# Mutating a nanobody against a DUF5615 domain-containing protein

Target, a bacterial DUF5615 domain-containing protein: MTVLLDENIPRKLKWRLIERGIEVVTVPEREWAGVKNGELLRRAEDEFDVLLTMDQGIEHQRNIASQALGIVIVVAPNNEYETLLPLVPEMEVALRQVKTGTVVFVVA

Starting nanobody, numbered sequentially along the chain: QVQLVESGGGLVQVGGSLRLSCVVSGSVFSLANVGWYRQAPGKRREMVADIGPFGSTNYAGSVKGRFTISRDNAKKTSYLQMNNVKPEDTGVYYCRLEGLEDYWGQGTQVTVSS

A model of the two together, with the target as the first chain:
Amino acid sequence: MTVLLDENIPRKLKWRLIERGIEVVTVPEREWAGVKNGELLRRAEDEFDVLLTMDQGIEHQRNIASQALGIVIVVAPNNEYETLLPLVPEMEVALRQVKTGTVVFVVA
Amino acid sequence: QVQLVESGGGLVQVGGSLRLSCVVSGSVFSLANVGWYRQAPGKRREMVADIGPFGSTNYAGSVKGRFTISRDNAKKTSYLQMNNVKPEDTGVYYCRLEGLEDYWGQGTQVTVSS
């Protein structure tokens, strides 16, 4: 399983997921920074199994159910590493369980 | 102590091929990205390619289709296969090991001549 990490999540979190056996690539690593949600989802479904993001607007994108992509949305007070780090175990569970065309929330 | 040693640089003709190697000493190799960056005189260091611990690759647009990055976790080594080289590929090539901490090699010179 390969996860795309949206740019609103700190890159340092990537390494915490990798040490749990989850392959992670970041949006800036693909040079996709600033790409709008519809195009991001189109690009992501070609290469990735899951998108991990804090952008709740992605839930409202058209045709999510027809995408070959699972989506995990993290809801937290902010996007700082120290705030998100305690959520990593729950992120792992969500990432491994999310089905293509569905959205799962991880809430602080 | 983590150390990165690049090798395989040198003079290569336009259109030719060259293979760079980066040998890493240290226990962190298997959990890190390994990347190749290059710097031409008077220019900023730029990403060329990287490869994640599970084999996911990224390439700069200028090298895609010509360069191939690989890694051998058992040997703690990354390779950059450079095919169909162009004058603009000239520069010092650096290996990077990126994880919770960053490590850089000393670099190896690649010069493309016509």
């Amino acid at each position: 399983m390969t996860v795309l990490l949206d740019e609103n999540i700190p890159r340092k979190l990537k390494w915490r997921l990798i040490e749990r056996g989850i392959e992670v690539v970041t949006v800036p690593e693909r040079e996709w920074a600033g790409v709008k949600n519809g195009e991001l989802l189109r690009r992501a479904e070609d290469e990735f199994d899951v998108l991990l993001t804090m952008d709740q607007g992605i839930e409202h994108q058209r045709n999510i159910a027809s995408q070959a992509l699972g989506i995990v949305i993290v809801v937290a007070p902010n996007n700082e590493y120290e705030t998100l780090l305690p959520l990593v175990p729950e992120m792992e569970v969500a990432l491994r369980q999310v089905k293509t065309g569905t959205v799962v929330f991880v809430v602080a | 102590q983590v150390q990165l040693v690049e090798s395989g640089g040198g003079l290569v003709q336009v259109g030719g091929s060259l293979r760079l190697s980066c040998v890493v000493s240290g226990s962190v190799f298997s959990l890190a990205n390994v990347g190749w960056y290059r710097q031409a005189p008077g220019k900023r260091r730029e990403m060329v390619a990287d490869i994640g611990p599970f084999g996911s690759t990224n390439y700069a647009g200028s090298v895609k289709g010509r360069f191939t990055i690989s890694r051998d976790n058992a040997k703690k080594t990354s390779y950059l296969q450079m095919n169909n080289v162009k004058p603009e590929d000239t520069g010092v090539y650096y290996c990077r090991l990126e994880g919770l901490e960053d490590y850089w090699g000393q670099g190896t010179q690649v010069t493309v001549s016509s």

Nothing was measured; all structures and effects on binding are computed predictions.

## 1. Ser56His

With Ser56His in place in CDR2, predicted binding stayed about level. The starting nanobody could not be placed reliably on the target. The histidine touched target Val25, but this brought no clear gain, and the starting design remained the incumbent.

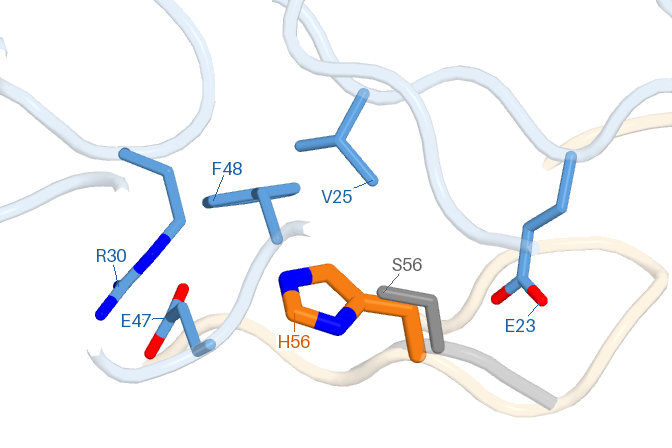
Ser56His (old side chain gray, new orange) with target Glu23, Val25, Arg30, Glu47 and Phe48 (blue). Throughout, dashed lines are the polar contacts of just the one model drawn; the text goes by what most predictions agree on, which may be fewer bonds.

## 2. Phe54Tyr and Ser56His

For Phe54Tyr with Ser56His, modelled binding was far higher. Tyr54 lay against target Ile18, Gly21, Ile22 and Glu23 and hydrogen-bonded to the Ile18 backbone. His56 touched target Glu23, Val25 and Phe48 and hydrogen-bonded to Glu47. Both CDR2 residues also bonded through their backbones to target Glu23.

Since Ser56His alone had changed little, adding tyrosine made the difference, plausibly through the hydroxyl that phenylalanine lacks. Whether it needed the histidine was untested. Both mutations were carried forward.

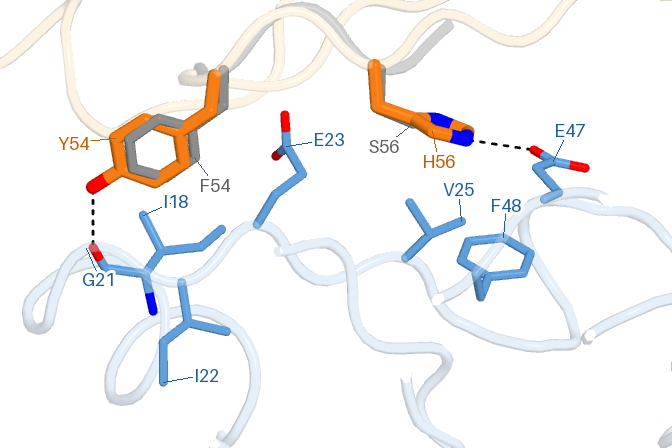
Phe54Tyr and Ser56His with target Ile18, Glu23, Val25 and Glu47.

## 3. Val28Ile and Asn33Thr

The CDR1 mutations Val28Ile and Asn33Thr were predicted to leave the nanobody less able to bind. Neither residue at position 28 made lasting contact. Asn33 had hydrogen-bonded to target Lys14 and Glu29 and touched Trp15, whereas the shorter threonine kept none of this. That loss was the likelier cause, though it was not isolated. Both mutations were dropped.

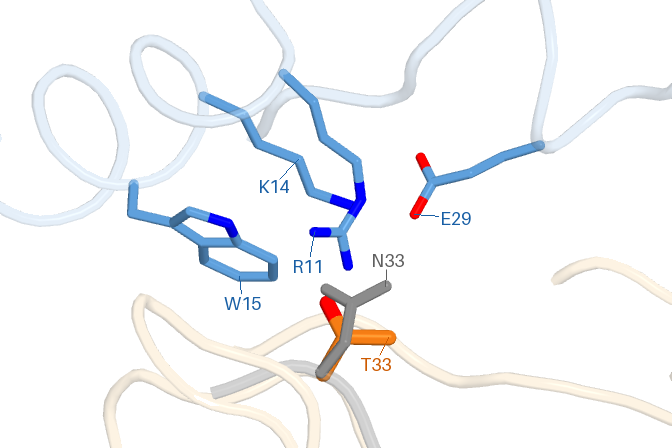
Asn33Thr with target Arg11, Lys14, Trp15 and Glu29.

## 4. Leu100Pro

In computed binding, Leu100Pro was a large step backward from the incumbent. Leu100 in CDR3 had rested against target Trp15, a good hydrophobic partner. The variant had no reliable placement and was discarded. Proline may have removed that packing, distorted the loop, or both.

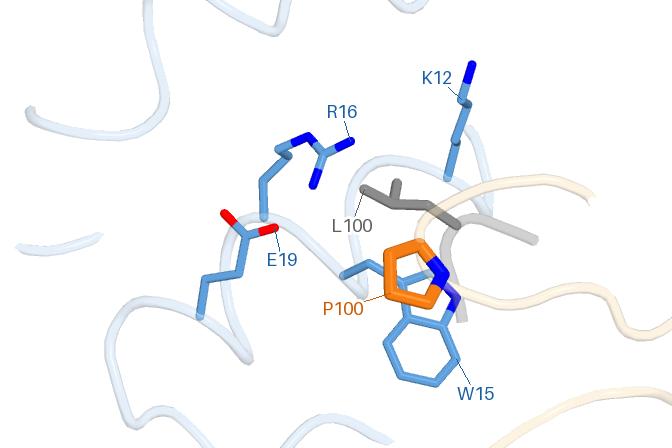
Leu100Pro with target Lys12, Trp15, Arg16 and Glu19.

## 5. Gly55Gln

The Gly55Gln variant's predicted binding was on par with the incumbent's. Glycine and glutamine at this CDR2 position both hydrogen-bonded to target Glu23 through their backbone, so the added side chain apparently contributed little. Glycine stayed.

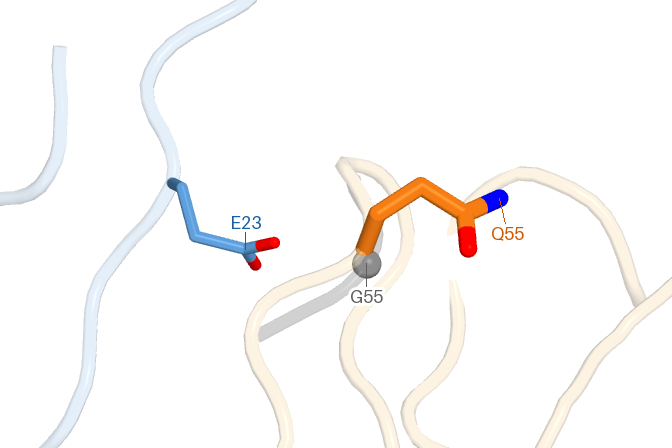
Gly55Gln with target Glu23.

## 6. Leu31Pro

With Leu31Pro in place, modelled binding fell sharply. Leu31 in CDR1 had made hydrophobic contact with Ile18 on a target helix, while the variant found no dependable binding position. Proline's short reach and constrained backbone could each explain this. Leucine was retained.

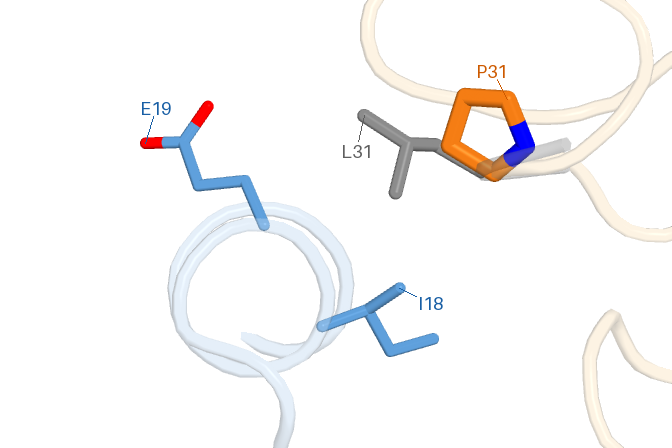
Leu31Pro with target Ile18 and Glu19.

## 7. Tyr54Ile

For Tyr54Ile, predicted binding was far lower. No convincing complex emerged, and tyrosine stayed. Isoleucine has neither a flat ring to lay against target Gly21 and Ile22 nor a hydroxyl for the Ile18 backbone, suggesting that hydrophobicity alone was insufficient here.

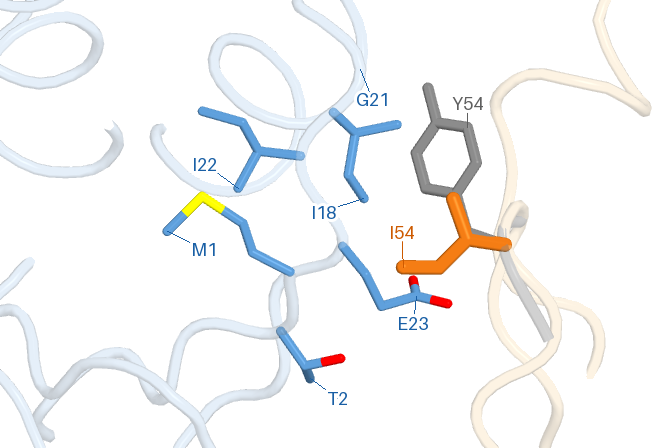
Tyr54Ile laid onto the earlier design's pose, with target Ile18, Gly21, Ile22 and Glu23.

## 8. Gly99Tyr

Gly99Tyr was predicted to leave the nanobody far better able to bind. Gly99 in CDR3 had offered a backbone hydrogen bond to target Trp15. Tyrosine instead leaned against that tryptophan and hydrogen-bonded to target Glu19, one helical turn away. An aromatic ring with a polar tip seems well suited to this pair.

Elsewhere, binder Pro53 gained contact with target Glu23, binder Asn33 lost contact with target Trp15, and binder Asn58 lost its hydrogen bond to the target's Glu29 backbone. The variant became the incumbent.

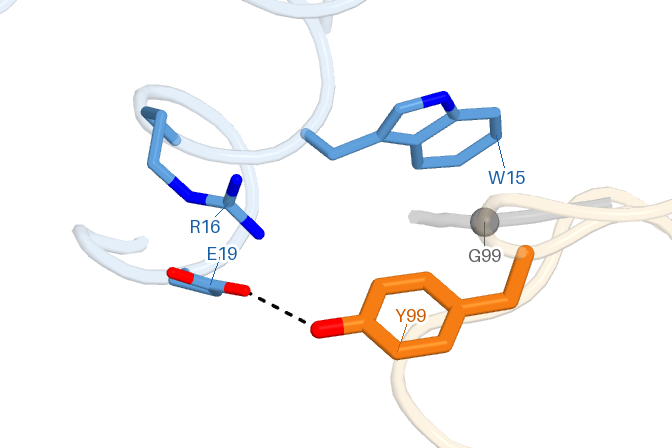
Gly99Tyr with target Trp15, Arg16 and Glu19.

## 9. Pro53Thr and Tyr54Asn

In modelled binding, Pro53Thr with Tyr54Asn was a major setback. Pro53 had nestled against target Ile18 and Glu23, both also contacted by binder Tyr54. The variant could not be positioned reliably and was dropped. Small polar residues probably covered this patch poorly, though the mutations' effects could not be separated.

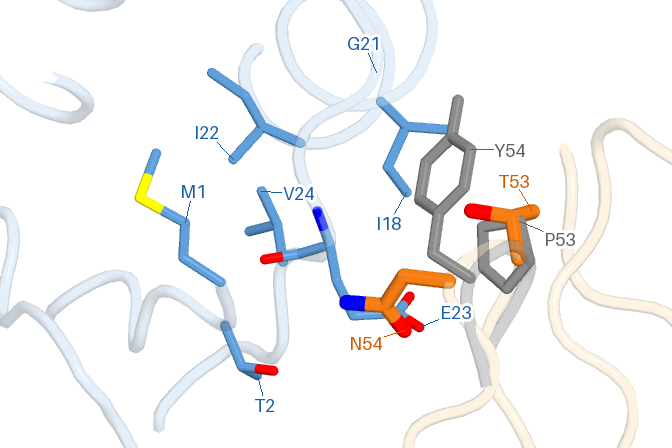
Pro53Thr and Tyr54Asn laid onto the earlier design's pose, with target Ile18, Gly21, Ile22 and Glu23.

## 10. Pro53Phe

The Pro53Phe variant's computed binding was far weaker than the incumbent's. Proline's fit against target Ile18 and Glu23 gave way to an uncertain complex. Phenylalanine may have been too bulky, or CDR2 may have needed proline's rigidity. Proline was kept.

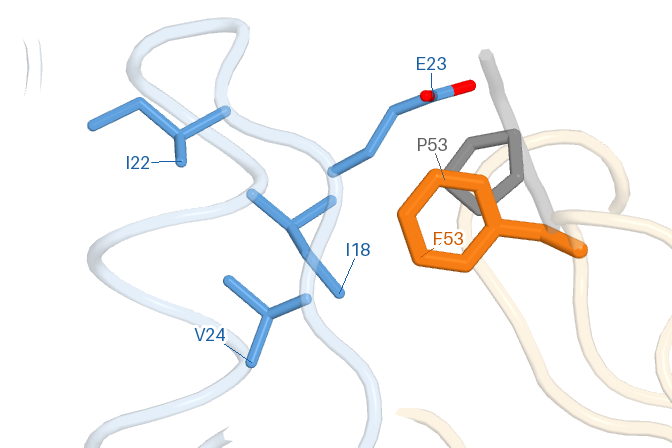
Pro53Phe with target Ile18, Ile22, Glu23 and Val24.

## 11. Gly55Lys

With Gly55Lys in place, predicted binding fell. The backbone hydrogen bond to target Glu23 survived, but lysine formed no salt bridge, and binder Pro53 lost contact with that glutamate. Glutamine had been tolerated in an earlier incumbent, so a small loop shift specific to lysine seems likelier than a strict need for glycine. The incumbent stood.

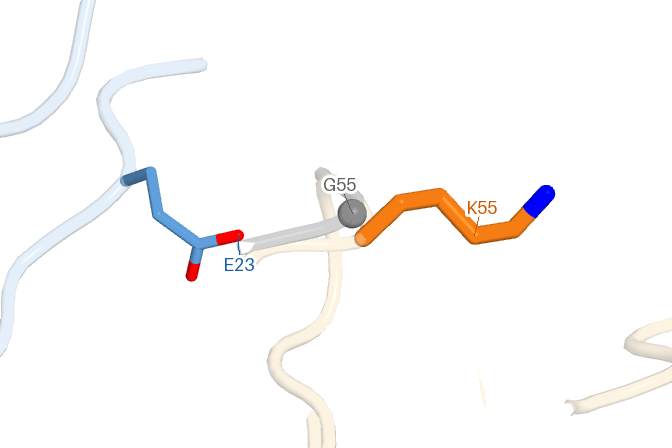
Gly55Lys with target Glu23.

## 12. Leu31Asp and Asn33Arg

For Leu31Asp with Asn33Arg, modelled binding was much lower. In the incumbent, Leu31 touched target Ile18 and Glu19, and binder Asn33 hydrogen-bonded to target Glu29. The variant lacked a trustworthy placement and was discarded. Aspartate may have suited those hydrophobic and acidic neighbours poorly, or arginine may have crowded the interface.

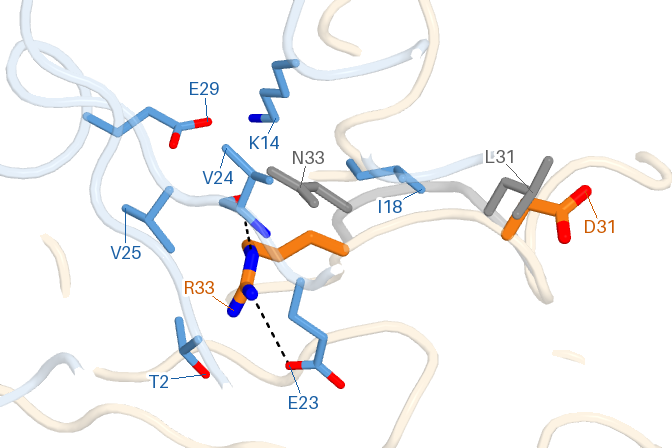
Leu31Asp and Asn33Arg with target Lys14, Ile18, Glu23 and Glu29.

## 13. Tyr54Asn and Leu100Gly

Tyr54Asn with Leu100Gly was predicted to leave the nanobody far less able to bind. The pair removed side chains that had engaged target Ile18 and Trp15, respectively, and no well-defined complex remained. Either loss might have sufficed, and neither mutation was kept.

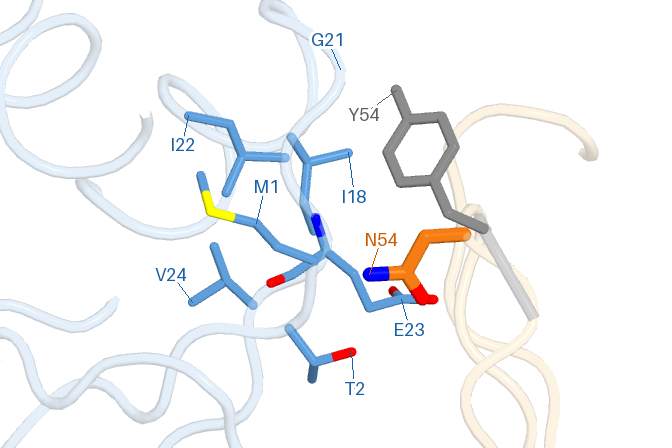
Tyr54Asn laid onto the earlier design's pose, with target Ile18, Gly21, Ile22 and Glu23.

## 14. Tyr54Phe and His56Gly

In computed binding, Tyr54Phe with His56Gly was a long step backward. Phenylalanine lacked the hydroxyl that had bonded to the target's Ile18 backbone. Glycine removed a histidine that had touched target Thr2, Glu23, Val25 and Phe48 and hydrogen-bonded to Glu47. Both losses may have contributed to the variant's uncertain placement. The incumbent stayed.

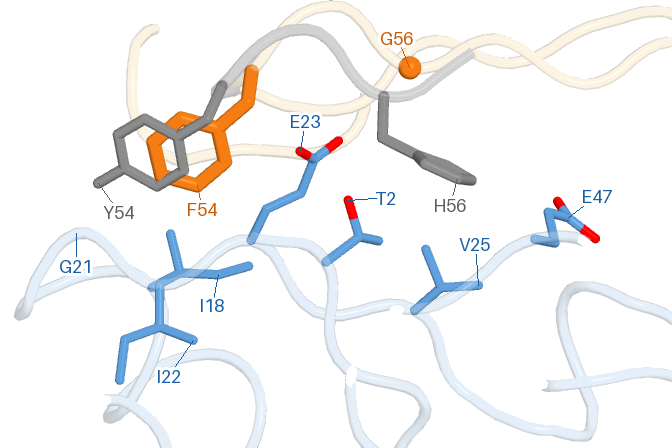
Tyr54Phe and His56Gly with target Thr2, Ile18, Glu23, Val25 and Glu47.

## 15. Leu31Phe and Asn58Tyr

The variant with Leu31Phe and Asn58Tyr had stronger predicted binding than the incumbent. Phe31 kept leucine's contacts with target Ile18 and Glu19. In CDR2, Tyr58 kept asparagine's contact with target Arg30 and also reached Glu47, while binder His56 lost touch with target Val25. The larger rings may have buried more surface, but neither mutation was tested alone. Both were carried forward.

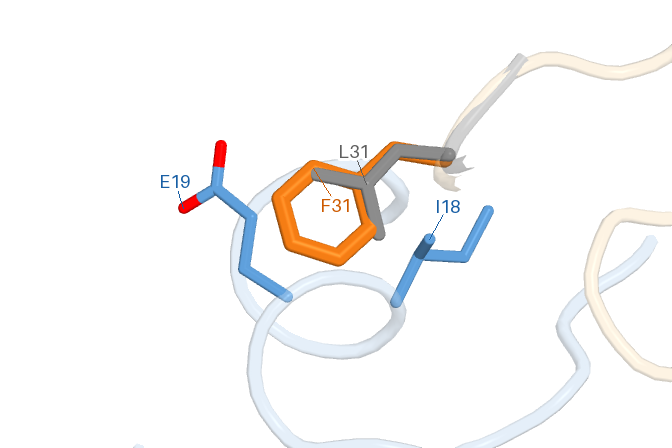
Leu31Phe with target Ile18 and Glu19.

## 16. Tyr54Gln and Asp102Tyr

With Tyr54Gln and Asp102Tyr in place, modelled binding fell steeply. The variant had no dependable placement and was dropped. Asp102 in CDR3 had made no lasting contact, so losing Tyr54's fit against target Ile18 and the adjoining loop was the likelier, though unproven, cause.

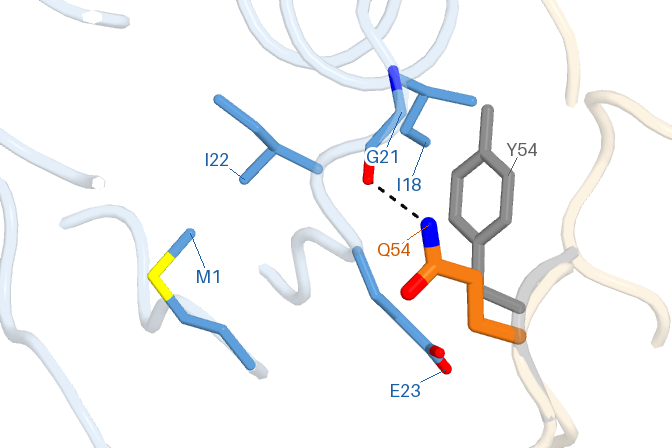
Tyr54Gln with target Ile18, Gly21, Ile22 and Glu23.

## What the predictions favored

The best design combined Leu31Phe, Phe54Tyr, Ser56His, Asn58Tyr and Gly99Tyr. Its predicted binding far exceeded the starting nanobody's, and its interface was modelled with confidence.

Final nanobody: QVQLVESGGGLVQVGGSLRLSCVVSGSVFSFANVGWYRQAPGKRREMVADIGPYGHTYYAGSVKGRFTISRDNAKKTSYLQMNNVKPEDTGVYYCRLEYLEDYWGQGTQVTVSS

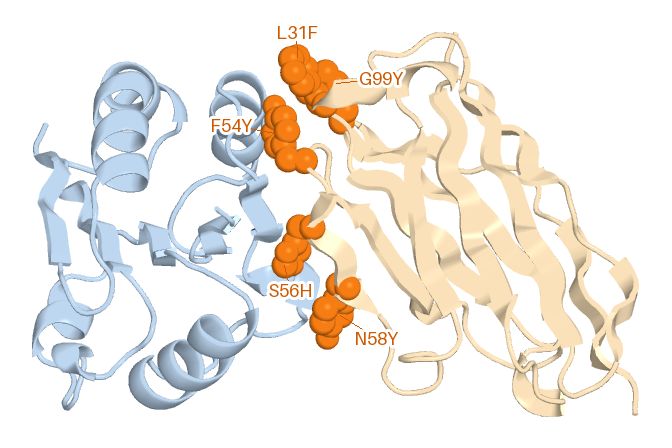
The final complex, with the target pale blue, the binder pale orange and side chains that differ from the start as orange spheres.

In CDR2, the predictions favored compact Pro53 and the ring and hydroxyl of Tyr54 against target Ile18, with binder positions 54 to 56 making backbone hydrogen bonds to the target strand at Glu23. Binder His56 supplied a polar partner for target Glu47, and binder Tyr58 spanned target Arg30 and Glu47.

Along the target helix, they favored large hydrophobic or aromatic side chains: binder Phe31 against target Ile18 and Glu19, and binder Tyr99 and Leu100 against target Trp15, with the tyrosine also bonding to Glu19. Binder Glu98 formed a salt bridge with target Arg11. Like charges remained close, with untested effect, between binder Arg96 and target Arg11, and binder Glu98 and target Glu29.

The predictions argued against replacing binder Pro53 or Tyr54, putting proline at 31 or 100, or putting lysine at 55. Replacing Asn33, aspartate at 31, and glycine at 56 or 100 also looked unfavorable, though each was tried only alongside another mutation.